The target was a nitroreductase domain-containing protein from the Rhizobium/Agrobacterium group, possibly just one domain of it. The site was a helix face and the loops beside it, and the binder was a nanobody.

Target sequence: MLKSVVSAGALHPTKCVIIGQRHSPIAYNDTCDEFLSVRVRDIASIDAFLAICHSVLPEADGDWLALIVDIRDLSTVYSNCASLLWRDAGAIIQAMALVAESHNMAFCPLGILGQEIVSALLPNTHYYVPVGVAALGLEKR

Starting nanobody: QVQLVESGGGLVQAGGSLRLSCAASGSISSIPRRGWYRQAPGKQRELVAAIYADGGADYADSVKGRFTLSRDNAKNTVYLQMNSLKPEDTAVYYCNVGYPGRYWGQGTQVTVSS

Predicted starting complex, target first:
């Protein structure tokens, strides 16, 4: 079920990372349709991310999904680059929400972007734009 | 409400070892991520190590290779094995359960003398 939700939103420039309490951070690799472990570069930034997520949803007990765009992968580098990013992020979140509903998974987009995950996992943070975070429920419904 | 009790702190010579324990009790219904933090005098509290429900762990660079975090789910307890201790490791050590900053123990003092 988790893989179906994530793969429904796999658009080329947008990366999906899962952060939770059960395992170290993992990223979806759409080339091989698998999750891969991600090296944590800054453990304190993981803490900051989790703290912010739980301040927004104190009752959540599942995982957190973070969406990140590598701006080097966009076909255009114009003033409209930000509007394309956000339009695509919205479409991805909606696709994930529809698949989560079909599997009776809780899926709740948050009003945060997730900069802390970029800081925690990625070496050259200025190439990456955090574009959204969602809560994922585990087998609860 | 969750209660956390740290133990195992003390005074030790540089190069020595200590094992910290953090027992959790109360209304904890799952085995969430657990963390150890430390705060030296005049410094901010920093995350030292975190262990996930599946037993995987992440470490701060300053302790990697010297500290090992493990858990005993039946006793709801995590352990921090601290080897090759340095004077820079002197701090009050705190454990936490679940989200950072949500549940904290009282702390246990670790002092490493040269």
């Amino acid at each position: 079920m988790l893989k179906s939700v994530v793969s429904a939103g796999a658009l080329h420039p947008t990366k999906c990372v899962i952060i939770g309490q059960r395992h170290s951070p993992i990223a979806y690799n759409d080339t091989c349709d698998e999750f891969l472990s991600v090296r944590v570069r800054d453990i304190a930034s993981i803490d900051a991310f989790l703290a912010i997520c739980h301040s927004v949803l104190p009752e959540a007990d599942g995982d957190w999904l973070a969406l990140i765009v590598d701006i080097r992968d966009l076909s255009t580098v114009y003033s409209n680059c930000a509007s394309l990013l956000w339009r695509d992020a919205g479409a991805i979140i909606q696709a994930m929400a529809l698949v989560a509903e079909s599997h009776n998974m809780a899926f709740c987009p948050l009003g945060i972007l997730g900069q802390e995950i970029v800081s925690a996992l990625l070496p050259n943070t200025h190439y990456y734009v955090p574009v959204g975070v969602a809560a994922l429920g585990l087998e609860k419904r | 409400q969750v209660q956390l009790v740290e133990s195992g702190g003390g005074l030790v010579q540089a190069g020595g070892s200590l094992r910290l324990s953090c027992a959790a009790s109360g209304s904890i219904s799952s085995i969430p991520r657990r963390g150890w933090y430390r705060q030296a005098p005049g410094k901010q509290r920093e995350l030292v190590a975190a262990i996930y429900a599946d037993g995987g762990a992440d470490y701060a660079d300053s302790v990697k290779g010297r500290f090992t975090l493990s858990r005993d789910n039946a006793k709801n307890t995590v352990y921090l094995q601290m080897n090759s201790l340095k004077p820079e490791d002197t701090a009050v050590y705190y454990c936490n359960v679940g989200y950072p900053g949500r549940y904290w123990g009282q702390g246990t003092q670790v002092t490493v003398s040269s």

All structures were modelled, and "better" or "poorer" reflects a computed assessment of the interface, with no affinity ever measured. Numbering runs sequentially along each chain, without an antibody scheme. Mutations are always in the nanobody, and each mutant was compared with the template, meaning the best design up to then.

The first mutant combined A53G, D58F and P100A. In CDR2, Ala53 had made a backbone hydrogen bond with target Gln21, and Asp58 had rested on target Val40 and Ile43. Pro100 in CDR3 had lain against target Asp47 and Leu50. Predicted affinity was lower, and no reliable pose emerged. Adding glycine and removing proline may have loosened both loops, or the phenylalanine may have been too bulky.

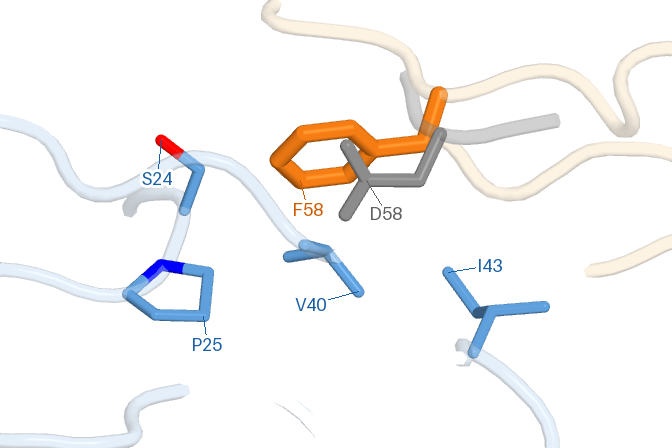
D58F beside target Val40 and Ile43, with the old side chain gray, the new one orange and target residues blue. Here and below, any dashes link polar atoms that lie close in one sampled model; a bond that most other predictions lack is treated as absent in the text.

Next came Y52I with R102N. Tyr52 in CDR2 had packed against the target loop at Gln21, His23 and Ser24, while Arg102 in CDR3 only grazed target Pro58. This was a far poorer predicted binder, with no dependable placement. A branched isoleucine probably could not cover the loop as a flat ring did, though the lost arginine may also have mattered.

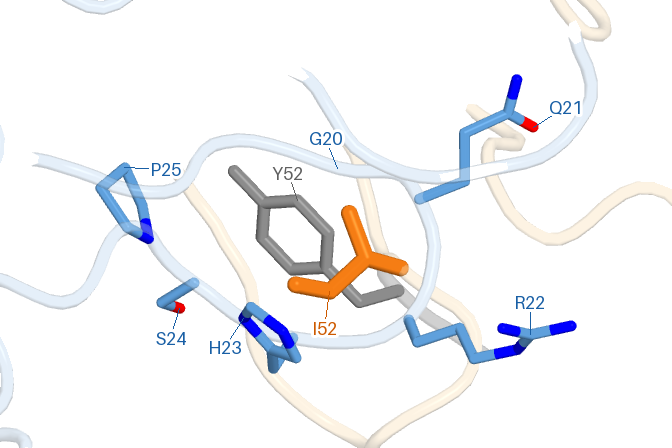
Y52I laid onto the template's pose, near target Gln21, His23 and Ser24.

P32D and Y52F changed a CDR1 proline that brushed target Gln21 and took the hydroxyl off the loop-packing Tyr52. The pair was predicted to diminish binding sharply, and the model could not settle on a complex. The hydroxyl may have been useful beside that polar loop, but swapping a rigid proline for a charged residue could equally have been responsible.

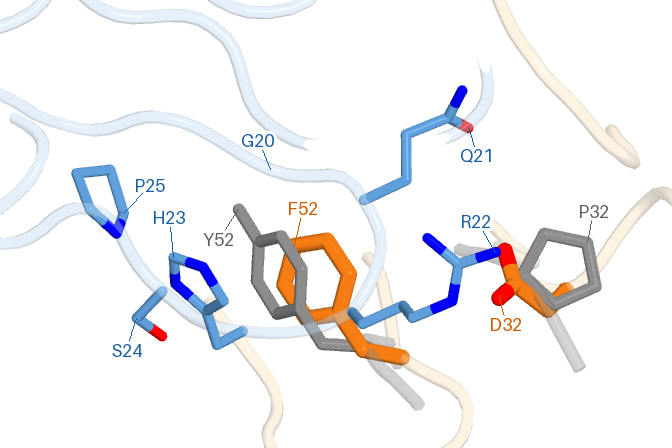
Y52F and P32D with the target loop from Gly20 to Pro25.

Y52I returned alongside G98L and Y99L in CDR3. Besides Tyr52's loop contacts, these altered Gly98, which barely reached target Gln21, and Tyr99, which leaned on target His54. Predicted affinity fell a long way, leaving no trustworthy pose. Losing both aromatic rings was a plausible cause, as was crowding where the glycine had been.

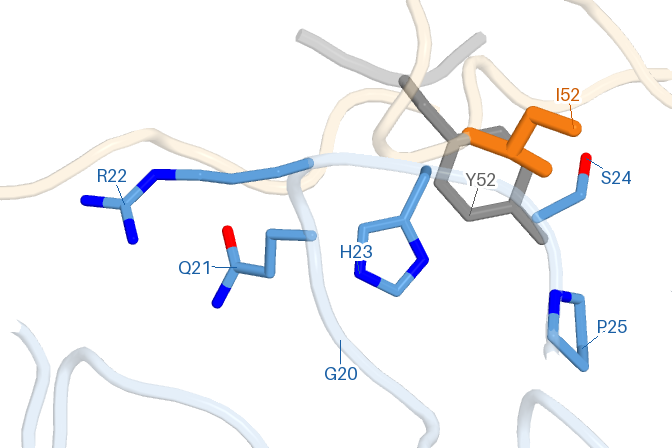
Y52I superimposed on the template's pose, beside target Gly20 to Pro25.

Y52R and Y99F addressed the same tyrosines, on the target's Gln21 loop and His54 respectively. The result was a much poorer predicted binder that could not be docked with confidence. I would suspect the arginine, a flexible cation facing a loop that already carries target Arg22, although it was not tested alone.

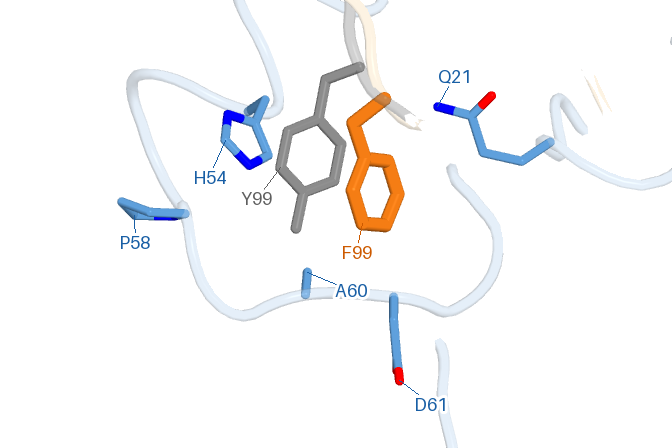
Y99F near target Gln21, His54 and Pro58.

Another mutant carried R33E, G98A and R102A. Arg33 in CDR1 had formed a salt bridge with target Asp47, packed on target Gln21 and Leu50, and hydrogen-bonded to that glutamine through its backbone. Gly98 and Arg102 had touched the target only lightly. Binding was predicted to diminish greatly, and no convincing complex remained. Glutamate would put a negative charge opposite Asp47, likely turning attraction into repulsion.

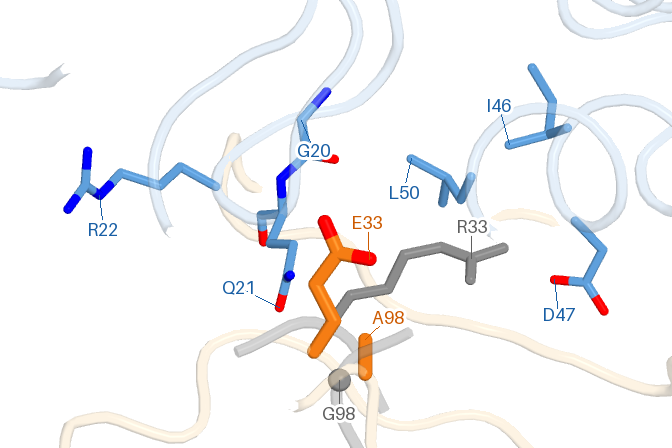
R33E and G98A laid onto the template's pose, near target Gln21, Asp47 and Leu50.

I31K and Y59V involved Ile31 in CDR1, which had no steady target contact, and Tyr59 in CDR2, which skimmed target Ile43. Predicted affinity was higher, and this became the template. Lys31 also lacked a steady contact and Val59 still only skimmed Ile43, so the contacts did not explain the gain.

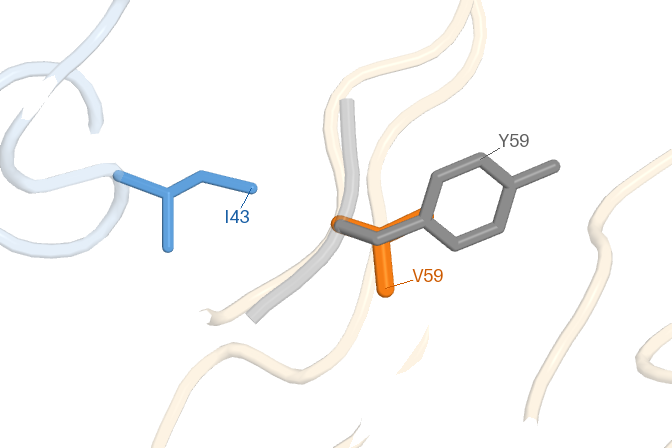
Y59V next to target Ile43.

G98A, Y99F and P100F then remodelled CDR3. In the new template, Gly98 grazed target Gln21, Tyr99 packed on target Gln21 and His54 and hydrogen-bonded to target Trp64, and Pro100 sat on target Asp47. This mutant was a poorer predicted binder. Ala98 brushed Asp47 and Leu50, Phe99 lay on target Ala51 and His54 without the hydrogen bond, and Phe100 made no lasting contact. The proline's small ring had perhaps both fitted the helix and shaped the loop.

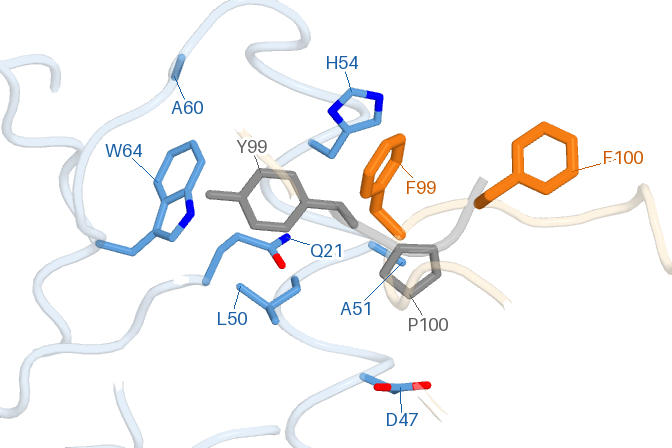
Y99F and P100F with target Asp47, Ala51, His54 and Trp64.

R33G, A50G and R102L removed Arg33's bridge to target Asp47, an Ala50 in CDR2 with no regular target contact, and an Arg102 now resting on target His54. Predicted affinity was far lower, with no credible pose. Losing both arginines probably left the acidic Asp47 without a counter-charge.

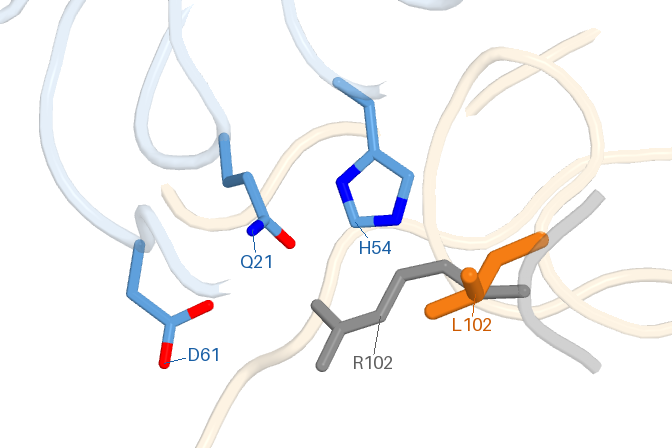
R102L placed on the template's pose, near target Gln21, His54 and Asp61.

D58N was paired with Y99K. Asp58 had packed on target Val40, and Tyr99 had engaged target Gln21, His54 and Trp64. Together they were predicted to diminish binding. Asn58 reached both Val40 and target Ile43, while Lys99 kept His54 and hydrogen-bonded to the backbone of target Pro58. The lost Gln21 and Trp64 contacts may have outweighed those additions in this background.

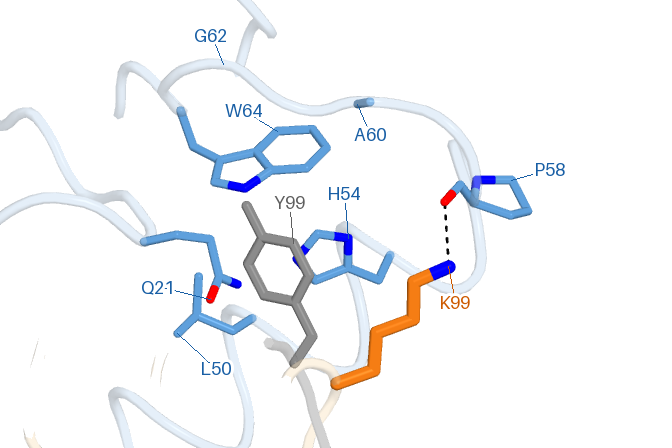
Y99K among target Gln21, His54, Pro58 and Trp64.

D58N appeared again with P32T and V59Y, the latter restoring the original tyrosine. Asp58 had lain on target Val40, while Pro32 and Val59 just touched target Gln21 and Ile43, respectively. This combination was predicted to boost binding and took over as the template, with Lys31 retained. Thr32 and Tyr59 stayed marginal, and Asn58 packed on both Val40 and Ile43. A neutral amide may suit that greasy patch better than a carboxylate, but D58N had also been in a losing mutant and could not take sole credit.

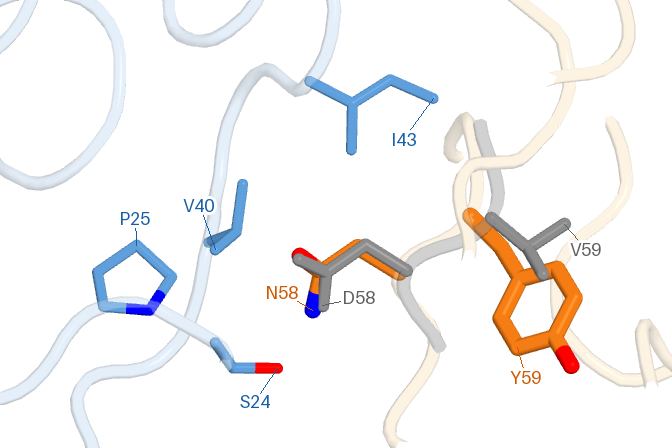
D58N and V59Y beside target Val40 and Ile43.

Y52K and R102L followed. Tyr52 now covered target Gly20, Gln21, His23 and Ser24, and Arg102 formed its own salt bridge with target Asp47. The mutant was a far poorer predicted binder, and its placement was unreliable. Giving up either the ring's packing or the charge pair could have accounted for that.

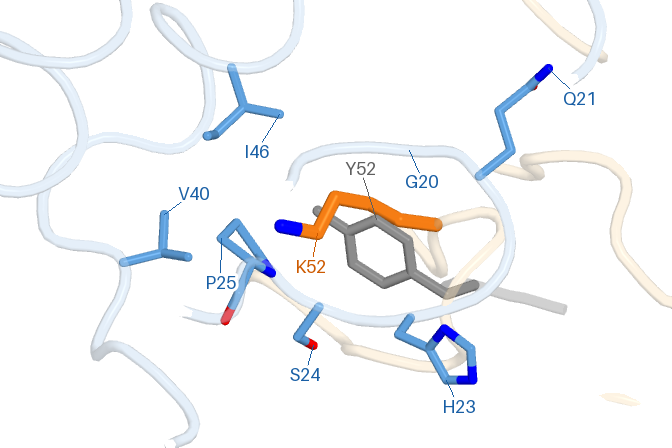
Y52K overlaid on the template's pose, near target Gly20, Gln21, His23 and Ser24.

T32V and D54E were conservative swaps. Thr32 had grazed target Gln21, while Asp54 in CDR2 had packed on target Arg22 and His23 and shared a backbone hydrogen bond with Arg22. Predicted affinity came out lower. Val32 packed more fully on Gln21, and Glu54 kept the backbone bond but lost His23. Framework Lys64 also no longer sat near the like charge of target Arg39, which should not have hurt. The shorter aspartate may simply have fitted the loop better.

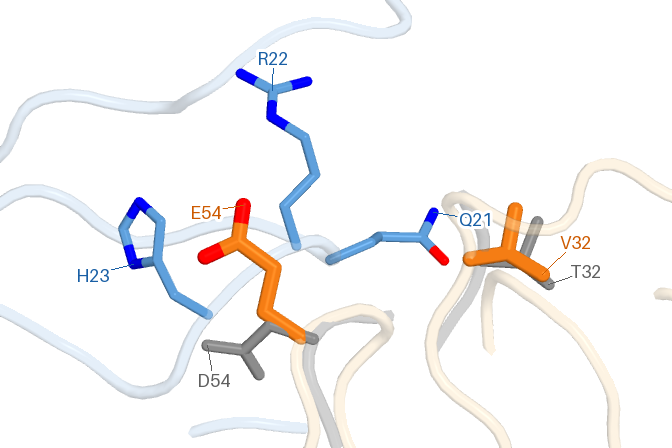
D54E and T32V against target Gln21, Arg22 and His23.

Then came K31L, Y99F and R102F. Lys31 had been close to the like-charged target Arg22, and Arg102 had bridged to target Asp47. Tyr99 had packed on target Leu50, Ala51 and His54, with a backbone hydrogen bond to target Gln21. These were predicted to diminish binding severely, and no pose was convincing. Any relief from removing the lysine was probably outweighed by the lost salt bridge, since an earlier mutant with Phe99 and Arg102 had still held a pose.

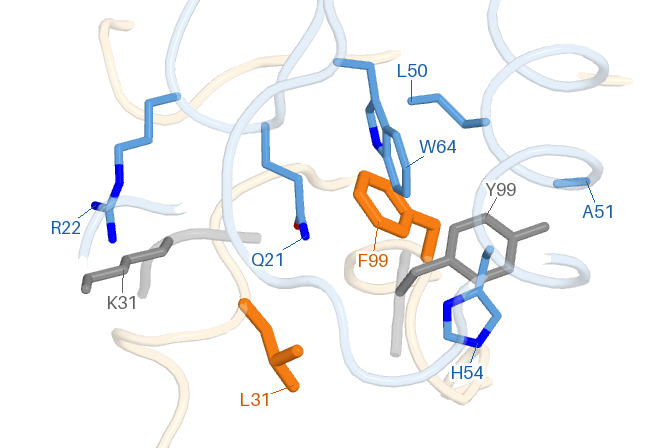
Y99F and K31L with target Gln21, Arg22, Leu50 and His54.

G98S, Y99K and G101P all fell in CDR3. Gly98 had barely met target Gln21, Tyr99 had spanned that glutamine and the helix, and Gly101 had no stable contact. The mutant was a better predicted binder and became the template. Ser98 lightly touched target Gln21, Asp47, Leu50 and His54, Lys99 packed only on His54, and Pro101 still lacked a steady contact. Replacing both glycines may have stiffened the loop in a useful shape. Because Y99K had earlier been part of a loss, its value may have depended on its neighbours.

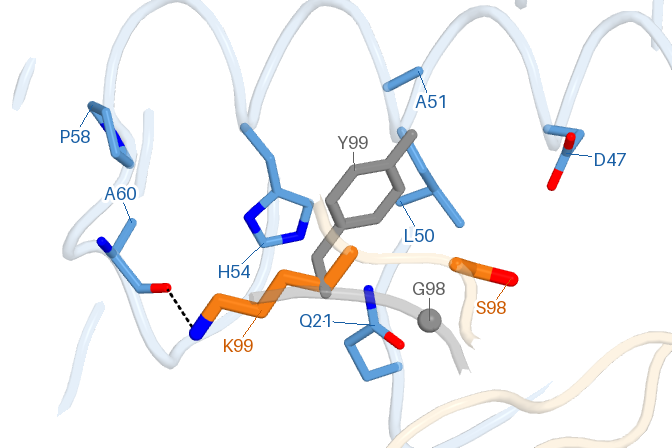
Y99K and G98S near target Gln21, Asp47, Leu50 and His54.

T32F, R33K and Y52G replaced Thr32, at the edge of target Gln21, Arg33, bridged to target Asp47, and Tyr52, now packed on target Arg22, His23 and Ser24. Predicted affinity dropped steeply, and the complex could not be modelled with confidence. Glycine left no side chain to cover the loop, and lysine may have been a poor substitute for arginine's broad charged tip.

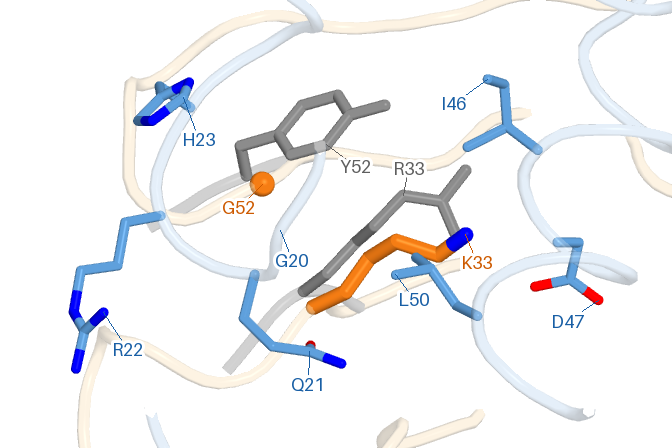
R33K and Y52G laid onto the template's pose, near target Gln21, Arg22, His23 and Asp47.

The best design overall carried I31K, P32T, D58N, G98S, Y99K and G101P. It was a far better predicted binder than the start, although its modelled interface was only moderately confident.

Final nanobody: QVQLVESGGGLVQAGGSLRLSCAASGSISSKTRRGWYRQAPGKQRELVAAIYADGGANYADSVKGRFTLSRDNAKNTVYLQMNSLKPEDTAVYYCNVSKPPRYWGQGTQVTVSS

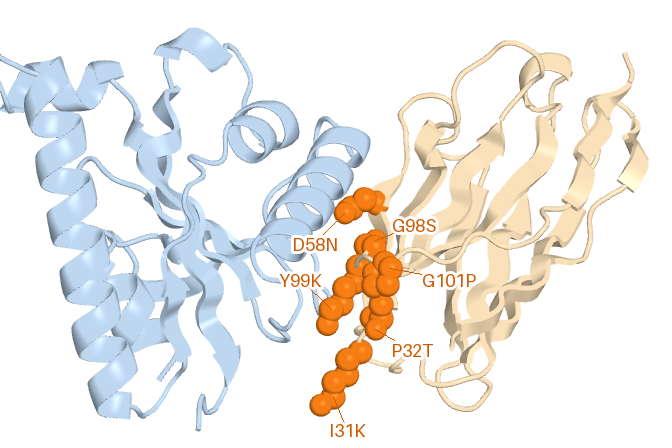
The final complex, with the target pale blue, the nanobody pale orange and the side chains that differ from the start as orange spheres.

Since no mutation was tested alone, these preferences are inferences. The predictions favored surrounding target Asp47 with the nanobody's Arg33 and Arg102 as salt-bridge partners and framework Tyr37 as a hydrogen-bond partner. On the target loop from Gln21 to Ser24, they favored the ring of Tyr52 and the backbone hydrogen bonds of Ala53 and a short Asp54. Target Ile43 was covered by framework Leu47 and a neutral Asn58, which also reached target Val40. Along the helix, Pro100 packed on target Ala51 and His54, with Lys99 also on His54, in a CDR3 with fewer glycines.

The predictions argued against replacing the nanobody's Arg33, Tyr52 or Arg102, as every mutant that did so was a far poorer predicted binder, and both mutants lacking Pro100 also lost ground. The predicted gains came from changing the residues around those anchors while leaving the anchors intact.